The target is a bulb-type lectin domain-containing protein from Spiruromorpha.

Target sequence: SPVVSFAVTAVSLWVVTAASEVYLYAKNGTEPIVGTDCTWIHVKTMLGCTVDKIRASSNGAYVWIFSSTTGRAWARSFVNDSSRSGKSWIETSNDPGVCELAVGCKVIWSLSSSGQLYRLQGLAIGNPAGNYWKPVPIFLKTIAVDRKDRLWGIDMDKRLILQISA

Starting minibinder: MSFRVKASLEAIAVSIMQMSENLPEITNPEFLKIILKILEGLIEQVKKEKKKNPDDEIYKEMEKMLKELKKEVKKKLS

Predicted starting complex, target first:
């Protein structure tokens, strides 16, 4: 199946296929094997659920998958240099339904279907899906976060690229 | 592994941003080779979208950015 979404980090490459499969390509950090040090890993997804998008922080610590059709989103737990594939998918609050995610190294933002911006509350290494989404009274068409956790967006009216937070 | 890509305009834009941000830190040759294959797949897809949408200049700009990233990856591999 073709790749429909991917996330490139400093330490990993994550892909989602059109068949809702998740794969990880990452350096094997446990053994310096001569000549080969990266492999493809199939990362199982949730039974009965489909996903078509993936986002990851630039440092590779936070990895999220989501469905553009259901608005459901999940964060990968226990992602670190000892385990780039992590352990499990933890579903974030579905209030709101997620249409876009910007996954930073210390901050995560979402957009609802109306373009309402939200900031994830409770984000921590031990709690990668957070606790709830706090609305920010800004409506945007799309968002992205850079490696310095600056949030950028395009507003609904003027199609301007805006720095929304530092 | 052979990469075929069928990504939306949004997915291509996210990929360009992340590759541009992270490429300076990526030195592993095997990782760079996979990134090169992804870039080749993205360029091919953007060329197809450009033909379908000749009035939309965004695809021309995306192709330019992807080709610049490809050149940078090849330089790191040499």
């Amino acid at each position: 199946s073709p790749v429909v979404s991917f996330a490139v980090t400093a330490v990993s490459l994550w892909v989602v296929t059109a068949a809702s499969e998740v794969y990880l390509y990452a350096k094997n950090g446990t053994e310096p094997i001569v000549g080969t040090d990266c492999t493809w890993i199939h990362v199982k997804t949730m039974l009965g659920c489909t996903v078509d998008k993936i986002r990851a922080s630039s440092n590779g610590a936070y990895v999220w998958i989501f469905s553009s059709t259901t608005g459901r989103a999940w964060a990968r737990s226990f992602v670190n240099d000892s385990s780039r594939s992590g352990k499990s998918w933890i579903e974030t609050s579905n209030d709101p339904g997620v249409c876009e995610l910007a996954v930073g190294c210390k901050v995560i933002w979402s957009l609802s279907s109306s373009g309402q911006l939200y900031r994830l509350q409770g984000l921590a290494i031990g709690n990668p899906a957070g606790n709830y989404w706090k609305p920010v009274p800004i409506f945007l068409k799309t968002i992205a976060v850079d490696r310095k956790d600056r949030l950028w967006g395009i507003d609904m009216d003027k199609r301007l690229i805006l720095q929304i937070s530092a | 592994m052979s990469f075929r890509v069928k990504a939306s305009l949004e997915a291509i834009a996210v990929s360009i941003m992340q590759m541009s941000e992270n490429l300076p830190e990526i030195t592993n040759p095997e990782f760079l080779k996979i990134i090169l294959k992804i870039l080749e797949g993205l360029i091919e897809q953007v060329k197809k979208e450009k033909k379908k949408n000749p009035d939309d200049e965004i695809y021309k700009e995306m192709e330019k950015m992807l080709k610049e990233l490809k050149k940078e990856v090849k330089k790191k591999l040499s």

All structures and binding effects described here are computed, and none has been measured.

The first mutant, E10D+Q18R, is predicted to weaken binding relative to the starting design. In the binder's first helix, Glu10 forms salt bridges with the target's Lys53 and Arg55, whereas the shorter Asp holds no lasting contact. Arg18 keeps Gln18's hydrogen bond to the backbone of target Ala56 but loses the one to Val8. Either substitution could be responsible, and the starting design remains the incumbent.

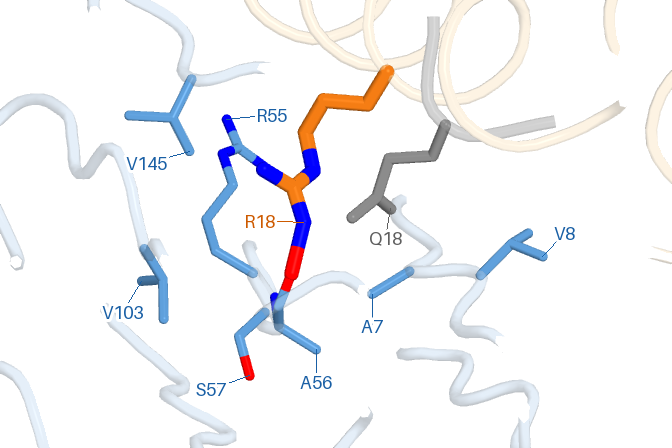
Q18R near target Val8, Arg55 and Ala56, with the old side chain gray, the new one orange and target residues blue. Here and below, any dashes link polar atoms that lie close in one sampled model; the text counts only contacts that most of the models share.

M17F, also in the first helix, is predicted to stabilize the complex and becomes the incumbent. Met17 lies against the target's Ala144 and Val145, and the phenyl ring extends that contact to Asp146 and Trp152. Elsewhere, binder Met19 gains target Phe6 while binder Gln18 lets go of Val8, so the benefit need not come from the ring's own contacts.

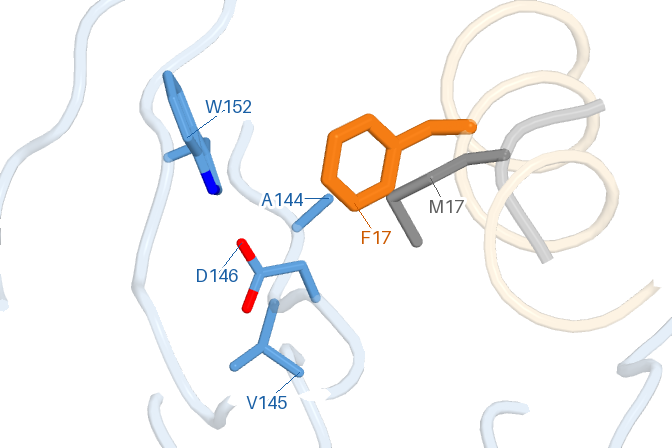
M17F with target Ala144, Val145, Asp146 and Trp152.

The calculation favors A7M, which is carried forward. Ala7, in the binder's N-terminal loop, only grazes target Val4, while Met rests against both Val4 and Phe6. Its long, flexible side chain probably covers nonpolar strand surface that a methyl group cannot reach.

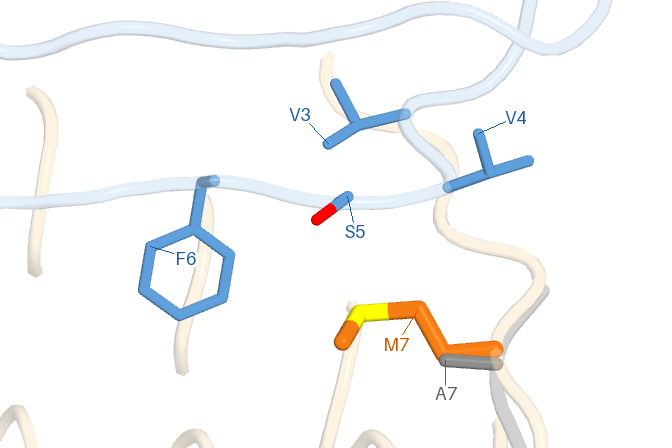
A7M beside target Val4 and Phe6.

Q18N is predicted to be tolerated, with no clear gain, and is not kept. In the incumbent, Gln18 hydrogen-bonds to the backbone of target Val145. The shorter Asn bonds to the Val8 backbone instead and nestles against that residue, apparently an even trade.

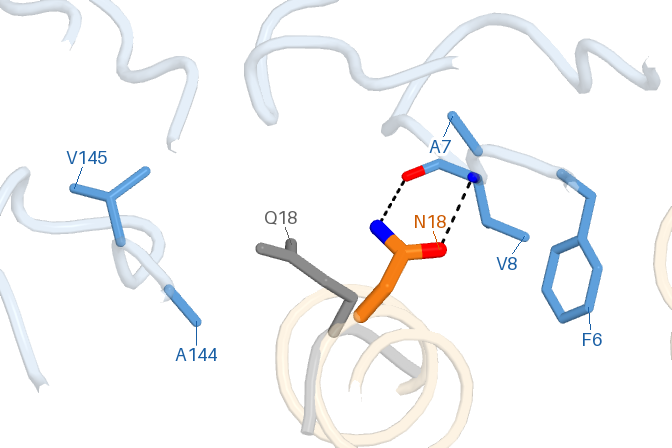
Q18N with target Val8 and Val145.

V14A+E21Q is predicted to impair binding and is dropped. Both positions are in the first helix. Val14 makes glancing contact with target Arg55, Glu100, Thr142 and Ile143, which Ala does not sustain. Gln21 stays against target Asp146 without Glu's like charge, but any relief is evidently insufficient. The two effects cannot be separated.

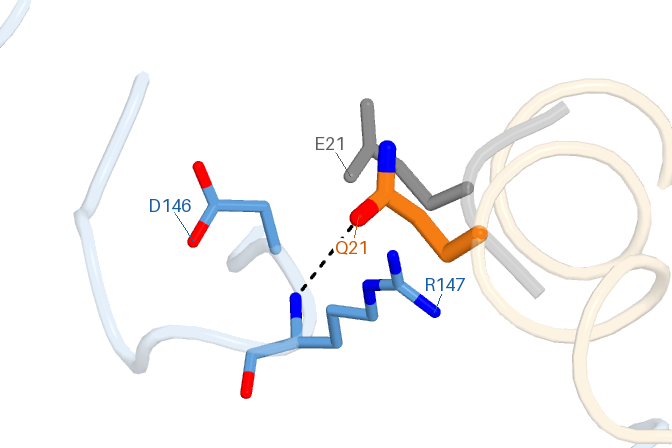
E21Q beside target Asp146 and Arg147.

E25D is disfavored by the calculation, so the incumbent stands. At the end of the first helix, either acid forms a salt bridge with target Arg147. Binder Leu9, Ala13 and Ile58 lose touch with target Met156, but the contacts at position 25 offer no explanation.

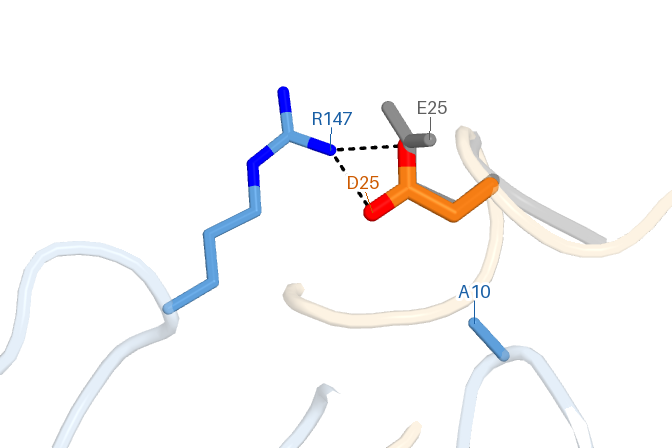
E25D with target Ala10 and Arg147.

M19Y is predicted to be severely damaging and is discarded. Met19, on the first helix, sits against the target's Phe6 and Val8, whereas Tyr retains only Val8. The contacts with target Met156 also disappear. A rigid ring with a polar tip may fit poorly where methionine can bend to follow the nonpolar surface.

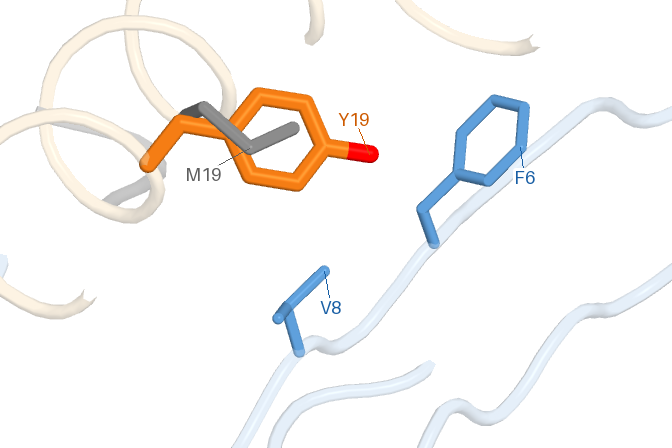
M19Y next to target Phe6 and Val8.

The mutant I26V+F31L is predicted to strengthen binding and takes over as the incumbent. In the loop between the first two helices, Val26 only brushes target Val8, Thr9 and Ala10, where Ile leaned on Val8. In the second helix, Leu31 keeps Phe's contacts with target Val11 and Ser12, gives up Tyr25 and Cys38, and gains Leu13. The smaller side chains may seat this region better, though this comparison cannot divide the credit. The contacts of binder Leu9 and Ala13 with target Met156 vanish here too, so they appear dispensable.

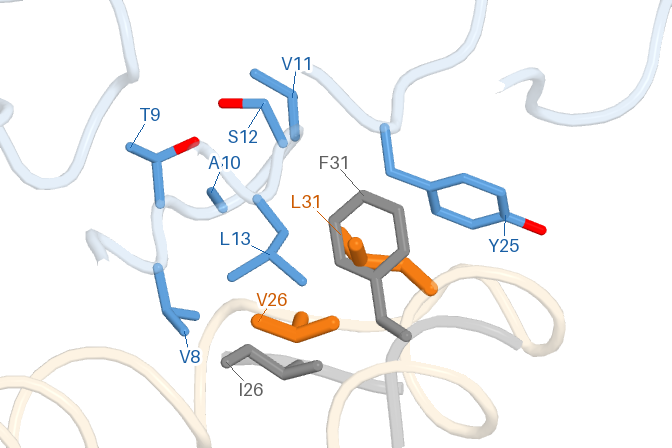
I26V+F31L with target Val8, Ala10, Val11, Ser12, Leu13 and Tyr25.

On this new background, E25D is predicted to leave binding essentially unchanged and is not adopted. Asp preserves both the salt bridge to target Arg147 and the contact with Ala10, although binder Glu21 loses its own bridge to Arg147. The cost of shortening this acid seems to depend on its surroundings.

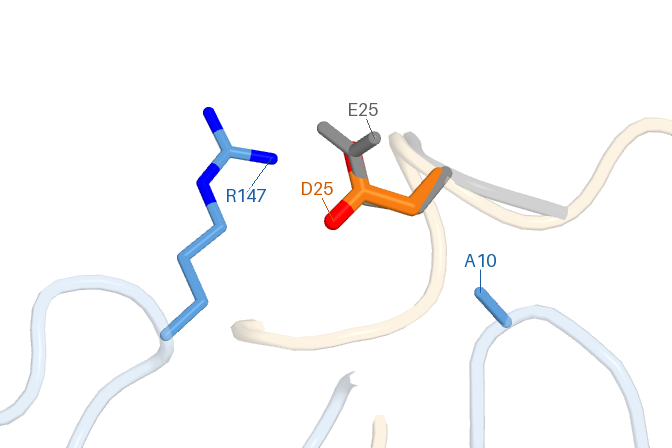
E25D alongside target Ala10 and Arg147.

N28Q is neutral in the calculation, and the incumbent stays. Asn28, in the connecting loop, skims target Lys27 and Cys38. The longer Gln settles against Lys27, but that firmer contact brings no evident benefit.

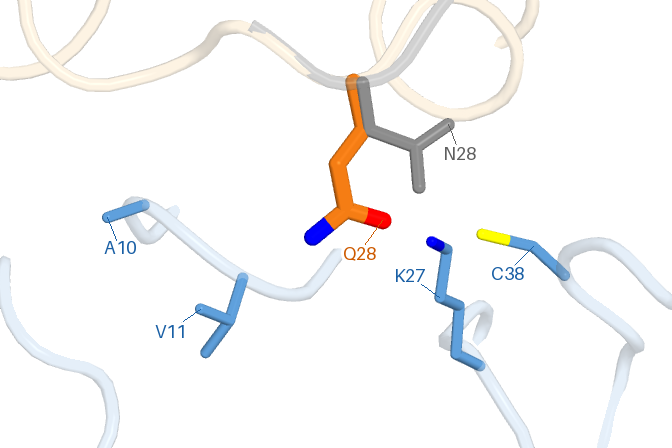
N28Q near target Lys27 and Cys38.

L42F is predicted to destabilize the complex sharply and is rejected. Leu and Phe at this second-helix position both contact target Phe6, but in the mutant, binder Ser15 and Met19 lose their hold on it. The larger ring probably crowds the side chains gathered around Phe6.

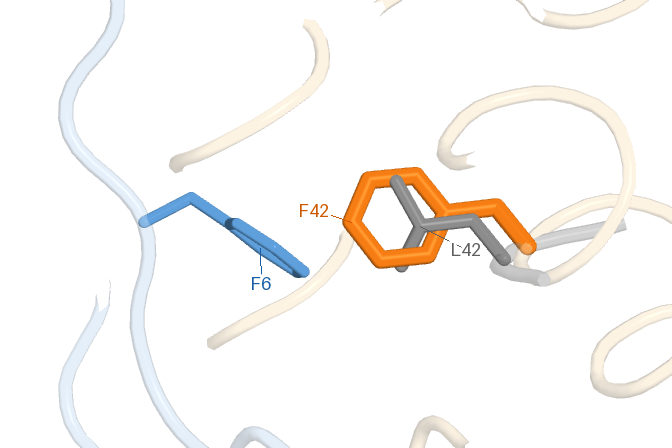
L42F against target Phe6.

The reversion L31F is predicted to impair binding greatly, so Leu stays. Phe retains the target's Val11, Ser12 and Leu13 and adds Tyr25, Ala26 and Cys38. Meanwhile, binder Glu25 loses target Ala10, and binder Glu30 shifts from target Asp37 and Cys38 to Tyr25. The ring may displace its neighbors even as it touches more surface. With Val26 held constant, this mutant isolates the preference for Leu31.

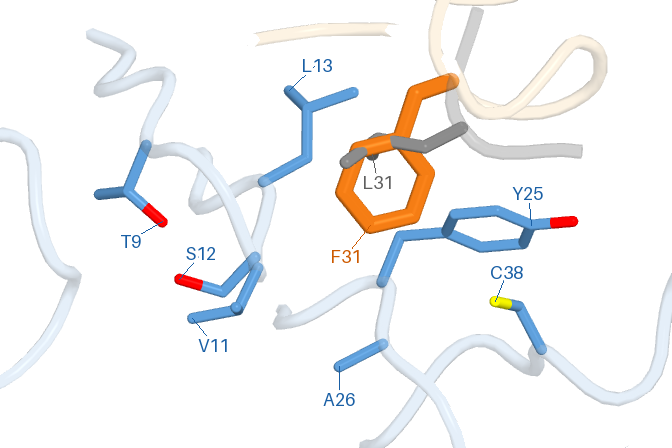
L31F among target Val11, Ser12, Leu13, Tyr25, Ala26 and Cys38.

F17N is predicted to be tolerated but offers no advantage, and Phe is retained. Asn abandons the ring's contacts with target Ala144, Val145 and Asp146. Binder Gln18 gains contact with target Val8, and binder Glu21 adds a hydrogen bond to the target's Arg147 backbone, which may compensate. Burial at position 17 is therefore an incomplete explanation for the earlier advantage of Phe over Met.

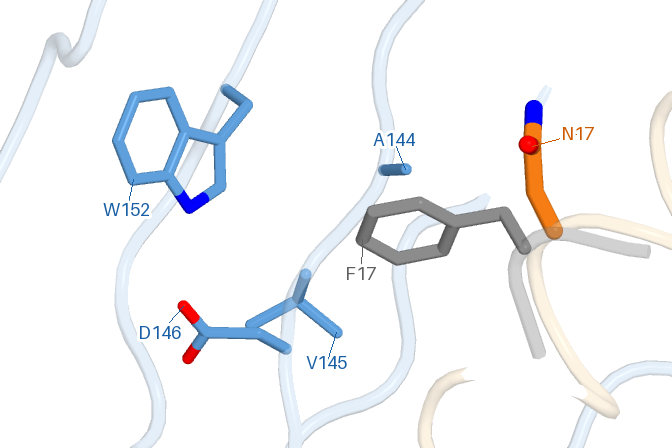
F17N with target Ala144, Val145, Asp146 and Trp152.

The calculation disfavors E21Y, and it is set aside. Tyr keeps the contact with target Asp146 and the hydrogen bond from the binder backbone to Arg147. It removes the like charge near Asp146 but forfeits the salt bridge to Arg147. Binder Phe17 also loses target Val145 and Asp146, and binder Met19 loses Val8, so bulk may matter as well as charge.

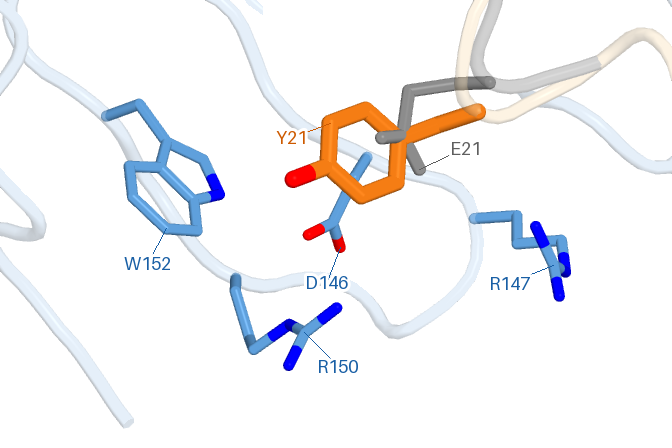
E21Y beside target Asp146 and Arg147.

S15G+Q18N+E30S is predicted to improve binding and replaces the incumbent. In the first helix, Gly15 has only a faint contact with target Phe6, against which Ser rested. Asn18 keeps the Ala7 contact and the hydrogen bond to the Val8 backbone, and lies closer against Val8. In the second helix, Ser30 removes a negative charge near target Asp37, loses Glu's hydrogen bond to the Cys38 backbone, and contacts Tyr25 and Cys38. Binder Glu10 also regains its salt bridge with target Lys53. Relief of repulsion is plausible, but no substitution is isolated here, and Q18N alone was neutral on an earlier background.

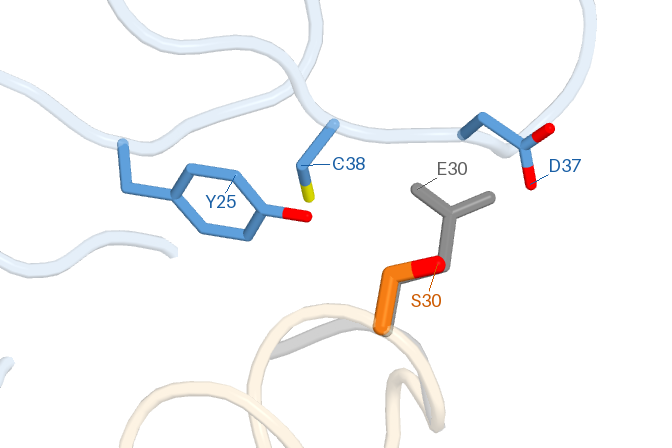
E30S with target Tyr25, Asp37 and Cys38.

This last mutant is the best design overall. It carries A7M+S15G+F17-bearing changes from the whole series, in full A7M+S15G+M17F+Q18N+I26V+E30S+F31L, and is strongly favored over the start by the calculation, with a confidently modelled interface.

Final sequence: MSFRVKMSLEAIAVGIFNMSENLPEVTNPSLLKIILKILEGLIEQVKKEKKKNPDDEIYKEMEKMLKELKKEVKKKLS

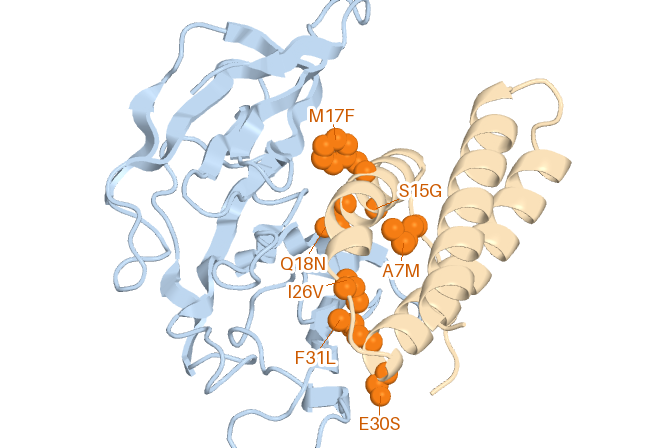
The final complex, with the target pale blue, the binder pale orange and side chains that differ from the start as orange spheres.

The predictions favor a binder that covers the target's Val4, Phe6, Val8 and Leu13 with flexible or branched aliphatic side chains. Met7, Met19, Ile38 and Leu42 surround target Phe6, while Leu31 fits against Val11, Ser12 and Leu13. Aromatic rings at binder positions 19, 31 and 42 are strongly disfavored, even when they touch more of the target. Position 17, facing target Ala144 to Asp146, is more permissive: Phe is preferred to Met, yet Asn does about as well as Phe.

Around this core, the favored design uses the amides of Asn18 and Asn22 to hydrogen-bond to the target's Val8 backbone. Glu10 pairs with target Lys53, and Glu21 and Glu25 with Arg147. These glutamates are worth keeping, since no replacement is predicted to help, although those tested with a second substitution leave the cause uncertain. Facing target Asp37, the predictions are consistent with a small neutral residue at position 30, on the evidence of a combined mutant only.